Side-chain replacements in a minibinder against ribonuclease H

The target is bacterial ribonuclease H: MGDQRVVEIYTDGACSGNPGPGGWGALLRYGRHERELYGGESSPTTNNRMELMAPIKALETLSRPSVVQLYTDSSYVRNGITQWLPRWKANGWQTSAKQPVKNADLWQRLEAAATPHEVEWHWVKGHAGHPDNERADQLAVRGCQEAKG

The starting minibinder is: QPFSDAEVARYLMADPTFLRDAYRVFGRGFSRPEARRLVRRIARENPGLSPPELARAVRETVREGVEFEAILR

Computed backbone of the complex, before any changes:
Amino acid sequence: MGDQRVVEIYTDGACSGNPGPGGWGALLRYGRHERELYGGESSPTTNNRMELMAPIKALETLSRPSVVQLYTDSSYVRNGITQWLPRWKANGWQTSAKQPVKNADLWQRLEAAATPHEVEWHWVKGHAGHPDNERADQLAVRGCQEAKG
Amino acid sequence: QPFSDAEVARYLMADPTFLRDAYRVFGRGFSRPEARRLVRRIARENPGLSPPELARAVRETVREGVEFEAILR
């Protein structure tokens, strides 16, 4: 199959308190075209949940199978994608202590959202070195602020 | 060469395929002034293009927009 143009997705989450109101942000780019997405959560949530919501929402917006390069600065997401998710899928979503996997609802939703697509994950360091992730952070902060009212 | 953003825009606006695509991406209010602004932007990003090359780059940009809209809900 020849070259497909890539959808670039930059994501971040924000939370006012942890737990507290939260927001998520995503910047989607396709060639010269961009789409900004953001949202908020007024009920107490966590940074980790918002960092998961951003890629979930961005992937769910894609209405057809796409080639995606997905960027996050979240160590939580990185560890889940590279280490925890394969194990949880194999063991039925249980911790070693037979407790529910933390945030299993969102991890399952992320896996489902990613399944139709060819997703390559990119782990970026902090906000200072990546302007597009800084934009995603600003969107997440906007979502959080709007959720606080 | 200023032959040029306005002339390339006029040329593109005479093309029904371009117009259809541009309306899909930018809405049915897309007009010759908007086309000229788009041409100027792409010319600045790609210095040295001949008028045919510039027209092609603008068509491709609009075509990418159509593709993106089809990917998004």

All structures are computer models, and every binding effect is predicted from them rather than measured.

What happens when the binder takes Val25 to Asp in helix 2, with Leu72 to Trp and Arg73 to Tyr in its tail?

Result: Computed binding goes down sharply, and no reliable pose emerges. Val25 originally grazes target His33, Leu72 rests against target Arg35, and Arg73 hydrogen-bonds to the backbone of target Glu60 and Thr61. Bulky rings may fit the tail poorly, although Asp25 could also be responsible.

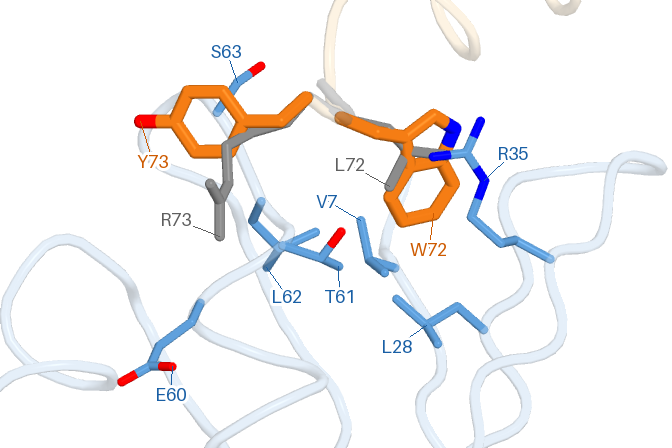
Leu72 to Trp and Arg73 to Tyr near target Arg35, Glu60 and Thr61, with old side chains gray, new ones orange and target residues blue. The close-ups each come from a single predicted structure, whose polar contacts are dashed; a bond that most other predictions lack is treated as absent in the text.

How does the binder fare with Asn46 to His in a loop, plus Gly65 to His and Ala70 to Glu in helix 4?

Result: The variant is expected to be a weaker binder. His65 lies against target His33 but lacks glycine's backbone hydrogen bond to it, while Glu70 keeps alanine's bond to target Ser63. Target Arg32 loses a light touch from position 46 and a hydrogen bond from binder Thr61. A side chain at 65 may crowd the helix's approach.

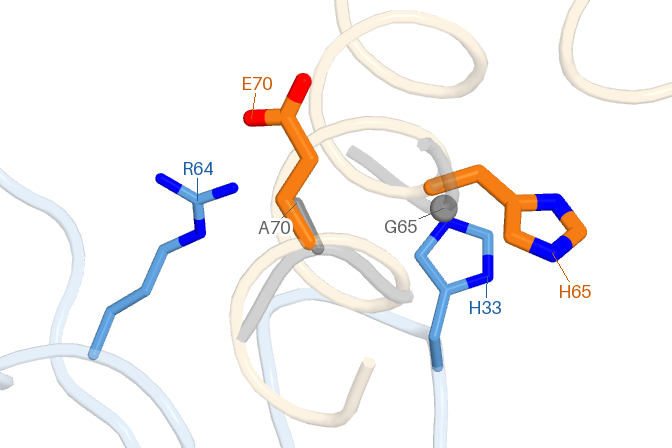
Ala70 to Glu and Gly65 to His beside target His33 and Arg64.

What follows from Arg41 to Gln and Glu45 to Lys in binder helix 3?

Result: The pair is predicted to be damaging. Glu45's salt bridge with target Arg32 disappears, and neither new residue holds a steady contact. Putting a positive lysine where an acid met arginine is the likely cause.

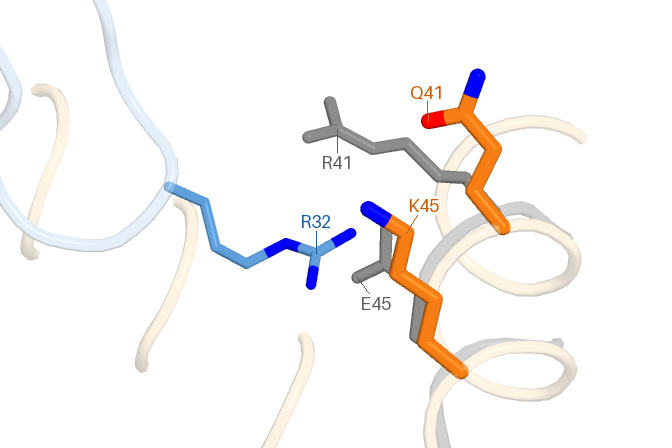
Glu45 to Lys and Arg41 to Gln near target Arg32.

What is the effect of Glu64 to Leu in binder helix 4, with Leu72 to Tyr?

Result: Computed binding falls steeply. Leu64 still meets target Tyr30 but gives up glutamate's packing and salt bridge with target Arg5, which pairs with binder Glu67 instead. Tyr72 reaches beyond target Arg35 to Leu28, Leu37 and Thr61, so wider contact is no guarantee of improvement. Binder Arg41 also approaches target Arg32, probably an unfavorable meeting of like charges.

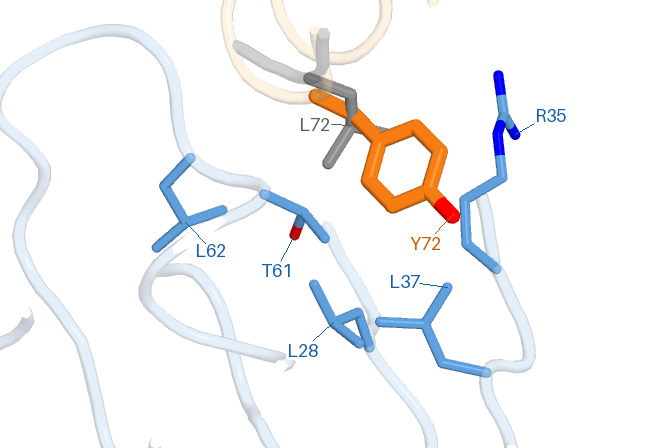
Leu72 to Tyr among target Leu28, Arg35, Leu37 and Thr61.

What about Thr61 to Tyr and Ile71 to Tyr in binder helix 4, with Arg73 to Ser?

Result: The combination is predicted to be tolerated, with no clear gain, and is not kept. Tyr61 trades a hydrogen bond to target Arg32 for packing on target His33. Tyr71 exchanges target Leu62 for Ser66 while staying against Tyr30 and Arg64. Backbone hydrogen bonds to target His33, Ser63 and Thr61 survive, which may explain the tolerance.

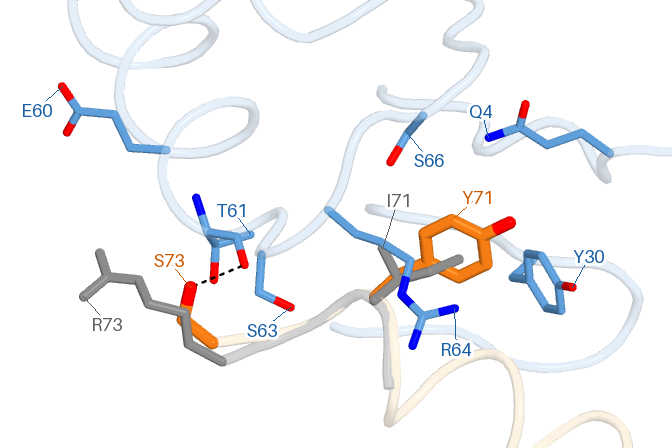
Ile71 to Tyr and Arg73 to Ser near target Tyr30, Thr61, Ser63 and Ser66.

How do Phe68 to Ile in binder helix 4 and Arg73 to Lys affect the complex?

Result: A much weaker binder is expected, with no dependable pose. Phe68 originally lies across target Leu28, Tyr30, His33, Glu34 and Arg35, a strand surface that a short, branched isoleucine probably cannot cover. Since position 73 has already accepted serine, suspicion falls mainly on Ile68.

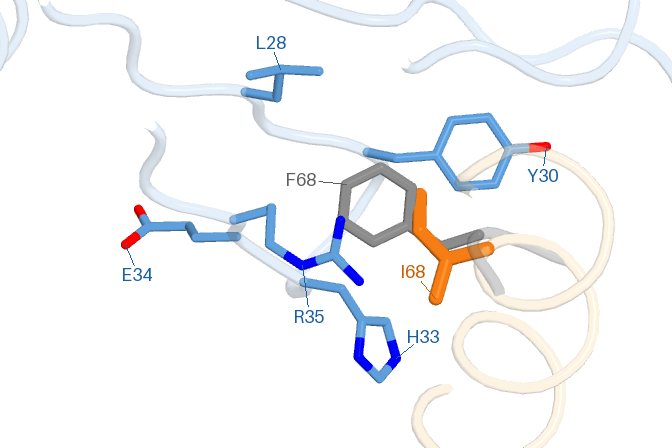
Phe68 to Ile against target Leu28, Tyr30, His33 and Arg35.

What happens with Glu64 to Tyr and Leu72 to Ile in the binder?

Result: Computed binding goes down. Tyr64 packs against target Arg5, Tyr30 and Gly31 and hydrogen-bonds to the backbone of Gln4, while Ile72 retains target Arg35. The salt bridge to target Arg5 passes from position 64 to Glu67. The cost may lie at target Arg32, which loses its bond to binder Thr61 and has binder Arg41 close by.

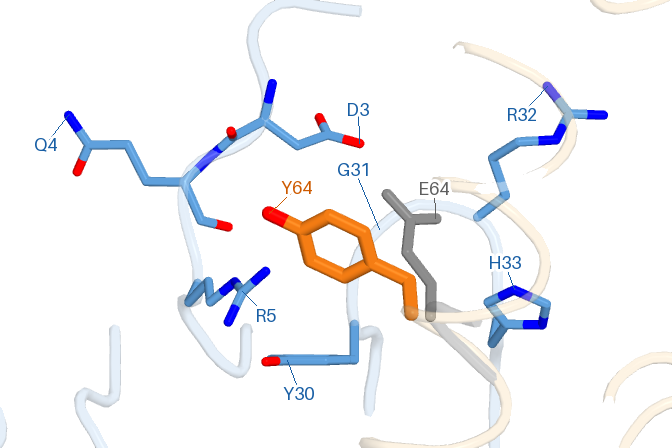
Glu64 to Tyr near target Gln4, Arg5, Tyr30 and Gly31.

What comes of pairing Arg41 to Glu with Glu64 to Met in the binder?

Result: The pair is predicted to be advantageous, and this variant becomes the working design. Where Arg41 only brushed target Arg32, Glu41 forms a salt bridge, although binder Thr61 loses its hydrogen bond there. Flexible Met64 lies against target Arg5, Tyr30 and Gly31, and binder Glu67 takes over the salt bridge with Arg5. Both charge matching and nonpolar packing plausibly help, but their shares cannot be separated.

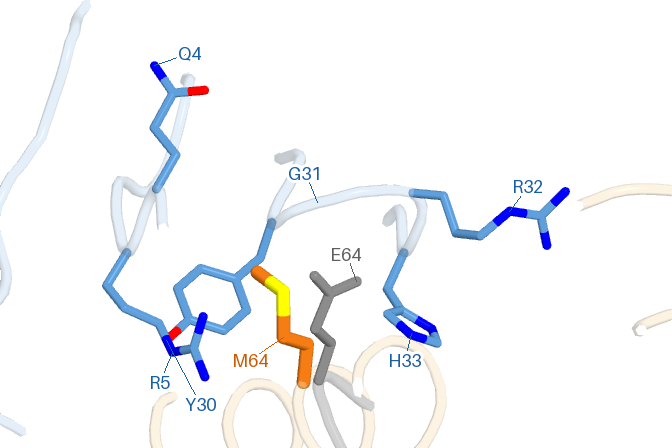
Glu64 to Met beside target Arg5, Tyr30 and Gly31.

How does the working design respond to Arg59 to Ala and Glu60 to Asp in helix 4?

Result: Computed binding is essentially unchanged, so neither replacement is adopted here. Position 59 has no lasting target contact with either residue. The shorter Asp60 preserves glutamate's salt bridge with target Arg5 and avoids its closeness to negatively charged target Asp3, without evident benefit.

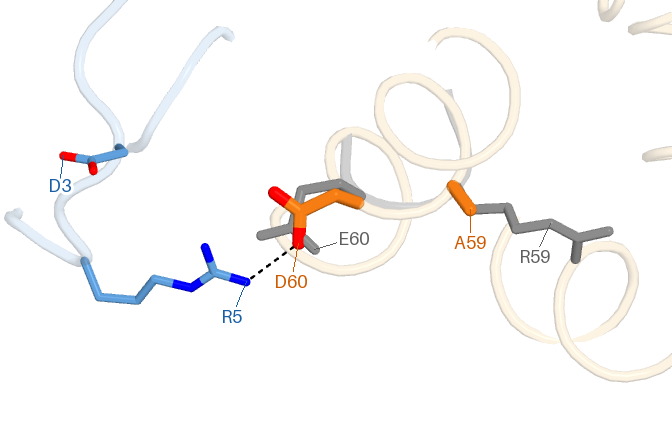
Glu60 to Asp and Arg59 to Ala, with target Asp3 and Arg5.

What do Asn46 to Asp in the binder's loop and Glu69 to Pro in helix 4 do?

Result: They are predicted to be damaging. Neither original residue steadily touches the target in the working design, and Asp46 only skims target Met1. Proline lacks the backbone NH that a helix needs, so it may distort this segment. Consistent with that, binder Ile71 shifts from target Leu62 to Arg64.

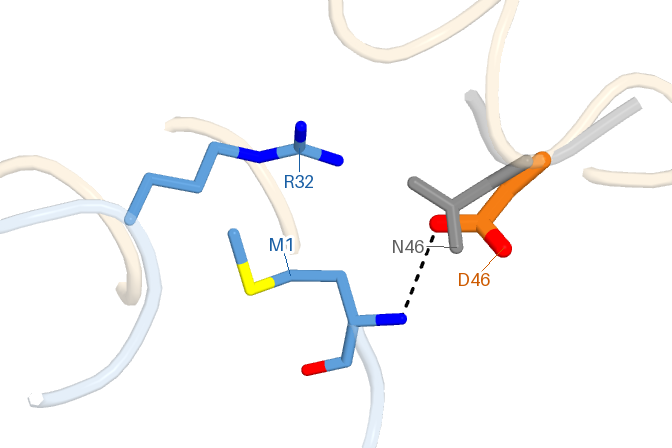
Asn46 to Asp near target Met1 and Arg32, with the old binder laid onto the new pose.

What is the outcome of Glu45 to Trp and Phe68 to Leu in the binder?

Result: Computed binding drops heavily, and the model finds no convincing pose. Tryptophan cannot reproduce Glu45's salt bridge with target Arg32, and leucine lacks the flat ring that Phe68 lays across the target's strands. Either loss could matter.

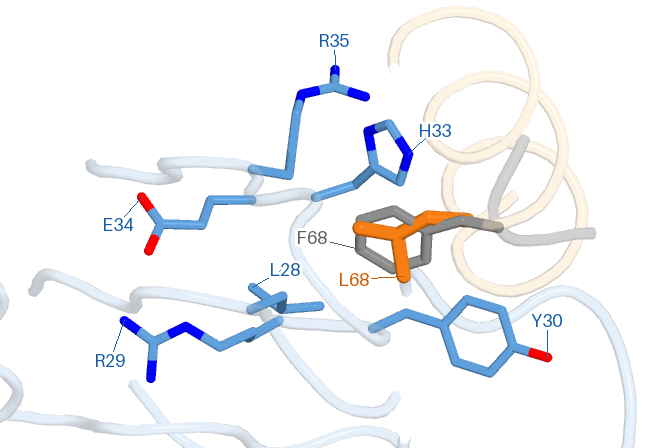
Phe68 to Leu near target Leu28, Tyr30, His33 and Arg35.

How does the binder fare with Leu38 to Asn in helix 3, Ala70 to Phe and Leu72 to Glu?

Result: This variant is expected to bind far more weakly, and its placement is uncertain. In the working design, Leu38 grazes target Arg32, Ala70 makes backbone hydrogen bonds with target Ser63 and Arg64, and Leu72 leans on target Arg35. Polar replacements for the leucines may remove useful packing, or Phe70 may crowd the target loop.

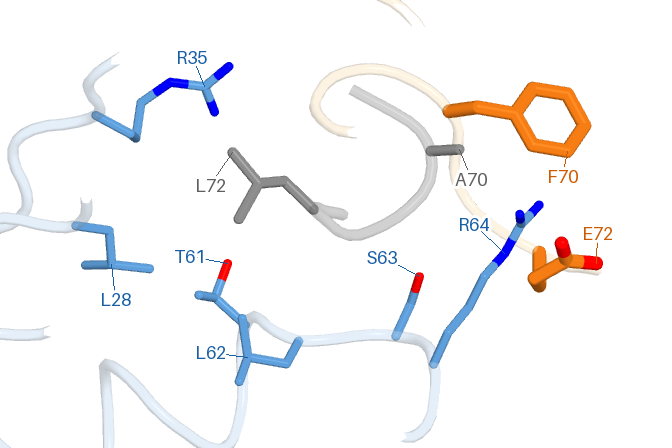
Leu72 to Glu and Ala70 to Phe near target Arg35, Ser63 and Arg64, with the variant laid onto the earlier pose.

What follows from Glu45 to Gln, Met64 to Gly and Phe68 to Leu in the binder?

Result: The set is predicted to be severely damaging, leaving no trustworthy pose. Glutamine removes the charge that pairs with target Arg32. Glycine strips away the side chain covering target Arg5, Tyr30 and Gly31 and may loosen the helix, while the ring at 68 is again missing.

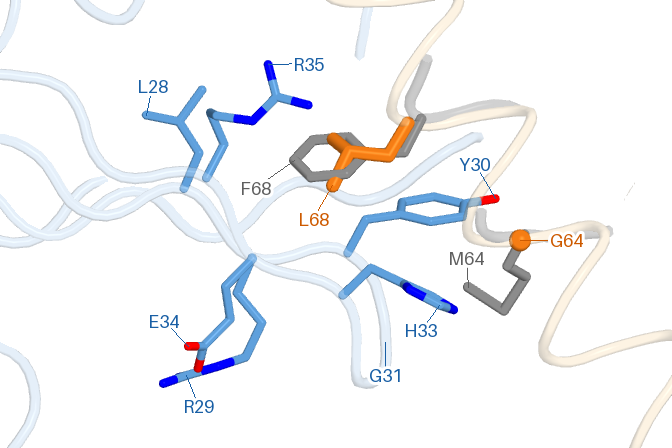
Phe68 to Leu and Met64 to Gly near target Tyr30, Gly31 and His33.

What about Glu67 to Asp, Phe68 to Met and Glu69 to Ile, all in binder helix 4?

Result: Computed binding declines sharply, with no settled pose. Glu67 normally forms a salt bridge with target Arg5 and a hydrogen bond with target Tyr30, and aspartate may be too short for these. Methionine may substitute poorly for the Phe68 ring. Position 69 has no steady contact to lose.

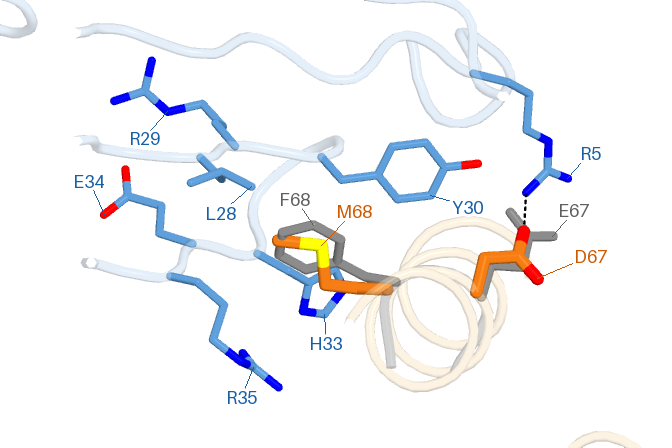
Phe68 to Met and Glu67 to Asp near target Arg5, Tyr30 and His33.

What happens when the binder takes Thr61 to Lys, Glu69 to Arg and Leu72 to Lys?

Result: A far weaker binder is expected, and no pose is well supported. Binder Thr61 previously sits against target Arg32, and Leu72 against target Arg35. All three replacements add positive charge facing an arginine-rich surface, so repulsion is a reasonable inference.

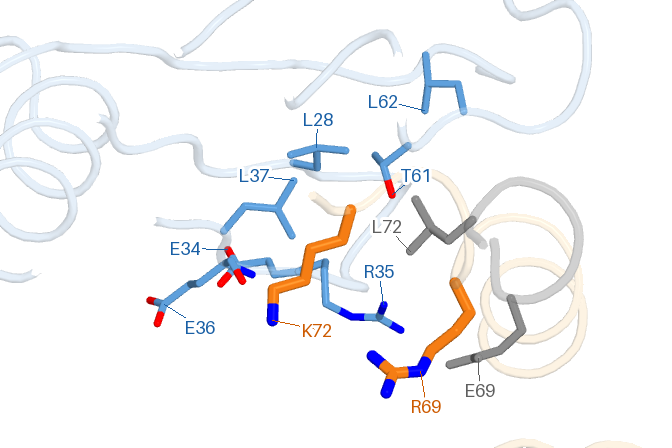
Leu72 to Lys and Glu69 to Arg near target Glu34 and Arg35, with the variant laid onto the earlier pose.

What is the effect of Phe26 to Tyr in binder helix 2, with Glu60 to Asp and Thr61 to Ser?

Result: Computed binding goes up, and this variant becomes the working design. Tyr26 lightly touches target His33, where phenylalanine had no steady contact. Asp60 again keeps the bridge to target Arg5 while avoiding Asp3. The smaller Ser61 retains the backbone hydrogen bond to target His33 but leaves Arg32, against which binder Ile42 now packs. Asp60 brought no gain alongside Ala59, so Tyr26 or Ser61 may matter more, though neither is tested alone.

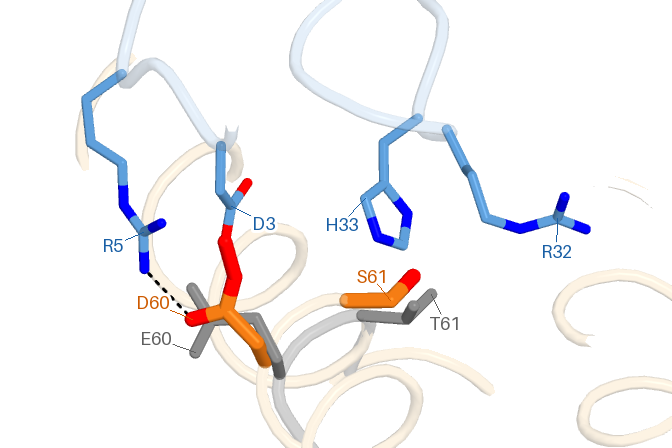
Glu60 to Asp and Thr61 to Ser near target Asp3, Arg5, Arg32 and His33.

The best design overall carries Phe26 to Tyr, Arg41 to Glu, Glu60 to Asp, Thr61 to Ser and Glu64 to Met. It has a confidently modelled interface and is predicted to bind far better than the starting design.

Its sequence is: QPFSDAEVARYLMADPTFLRDAYRVYGRGFSRPEARRLVREIARENPGLSPPELARAVRDSVRMGVEFEAILR

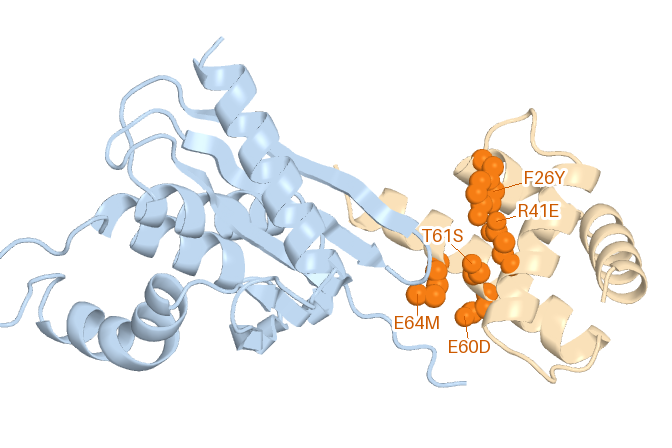
The final complex, with the target pale blue, the binder pale orange and side chains that differ from the start as orange spheres.

For this target, the predictions favor acids facing its arginines: binder Glu41 and Glu45 at Arg32, and binder Asp60 and Glu67 at Arg5. Between them and the tail, they favor nonpolar packing from binder Met64 near target Tyr30, Phe68 across the strands, Ile71 by target Tyr30 and Leu62, and Leu72 on target Arg35. Small residues at binder positions 61, 65 and 70 suit the backbone hydrogen bonds to target His33 and Ser63, although tyrosine is tolerated at 61 in one combination.

The predictions disfavor positive charge near target Arg32 and Arg35, proline within helix 4, and replacing binder Glu45, Phe68 or Leu72. Because every variant combines replacements, these preferences remain inferences, with the ring at 68 among the best supported.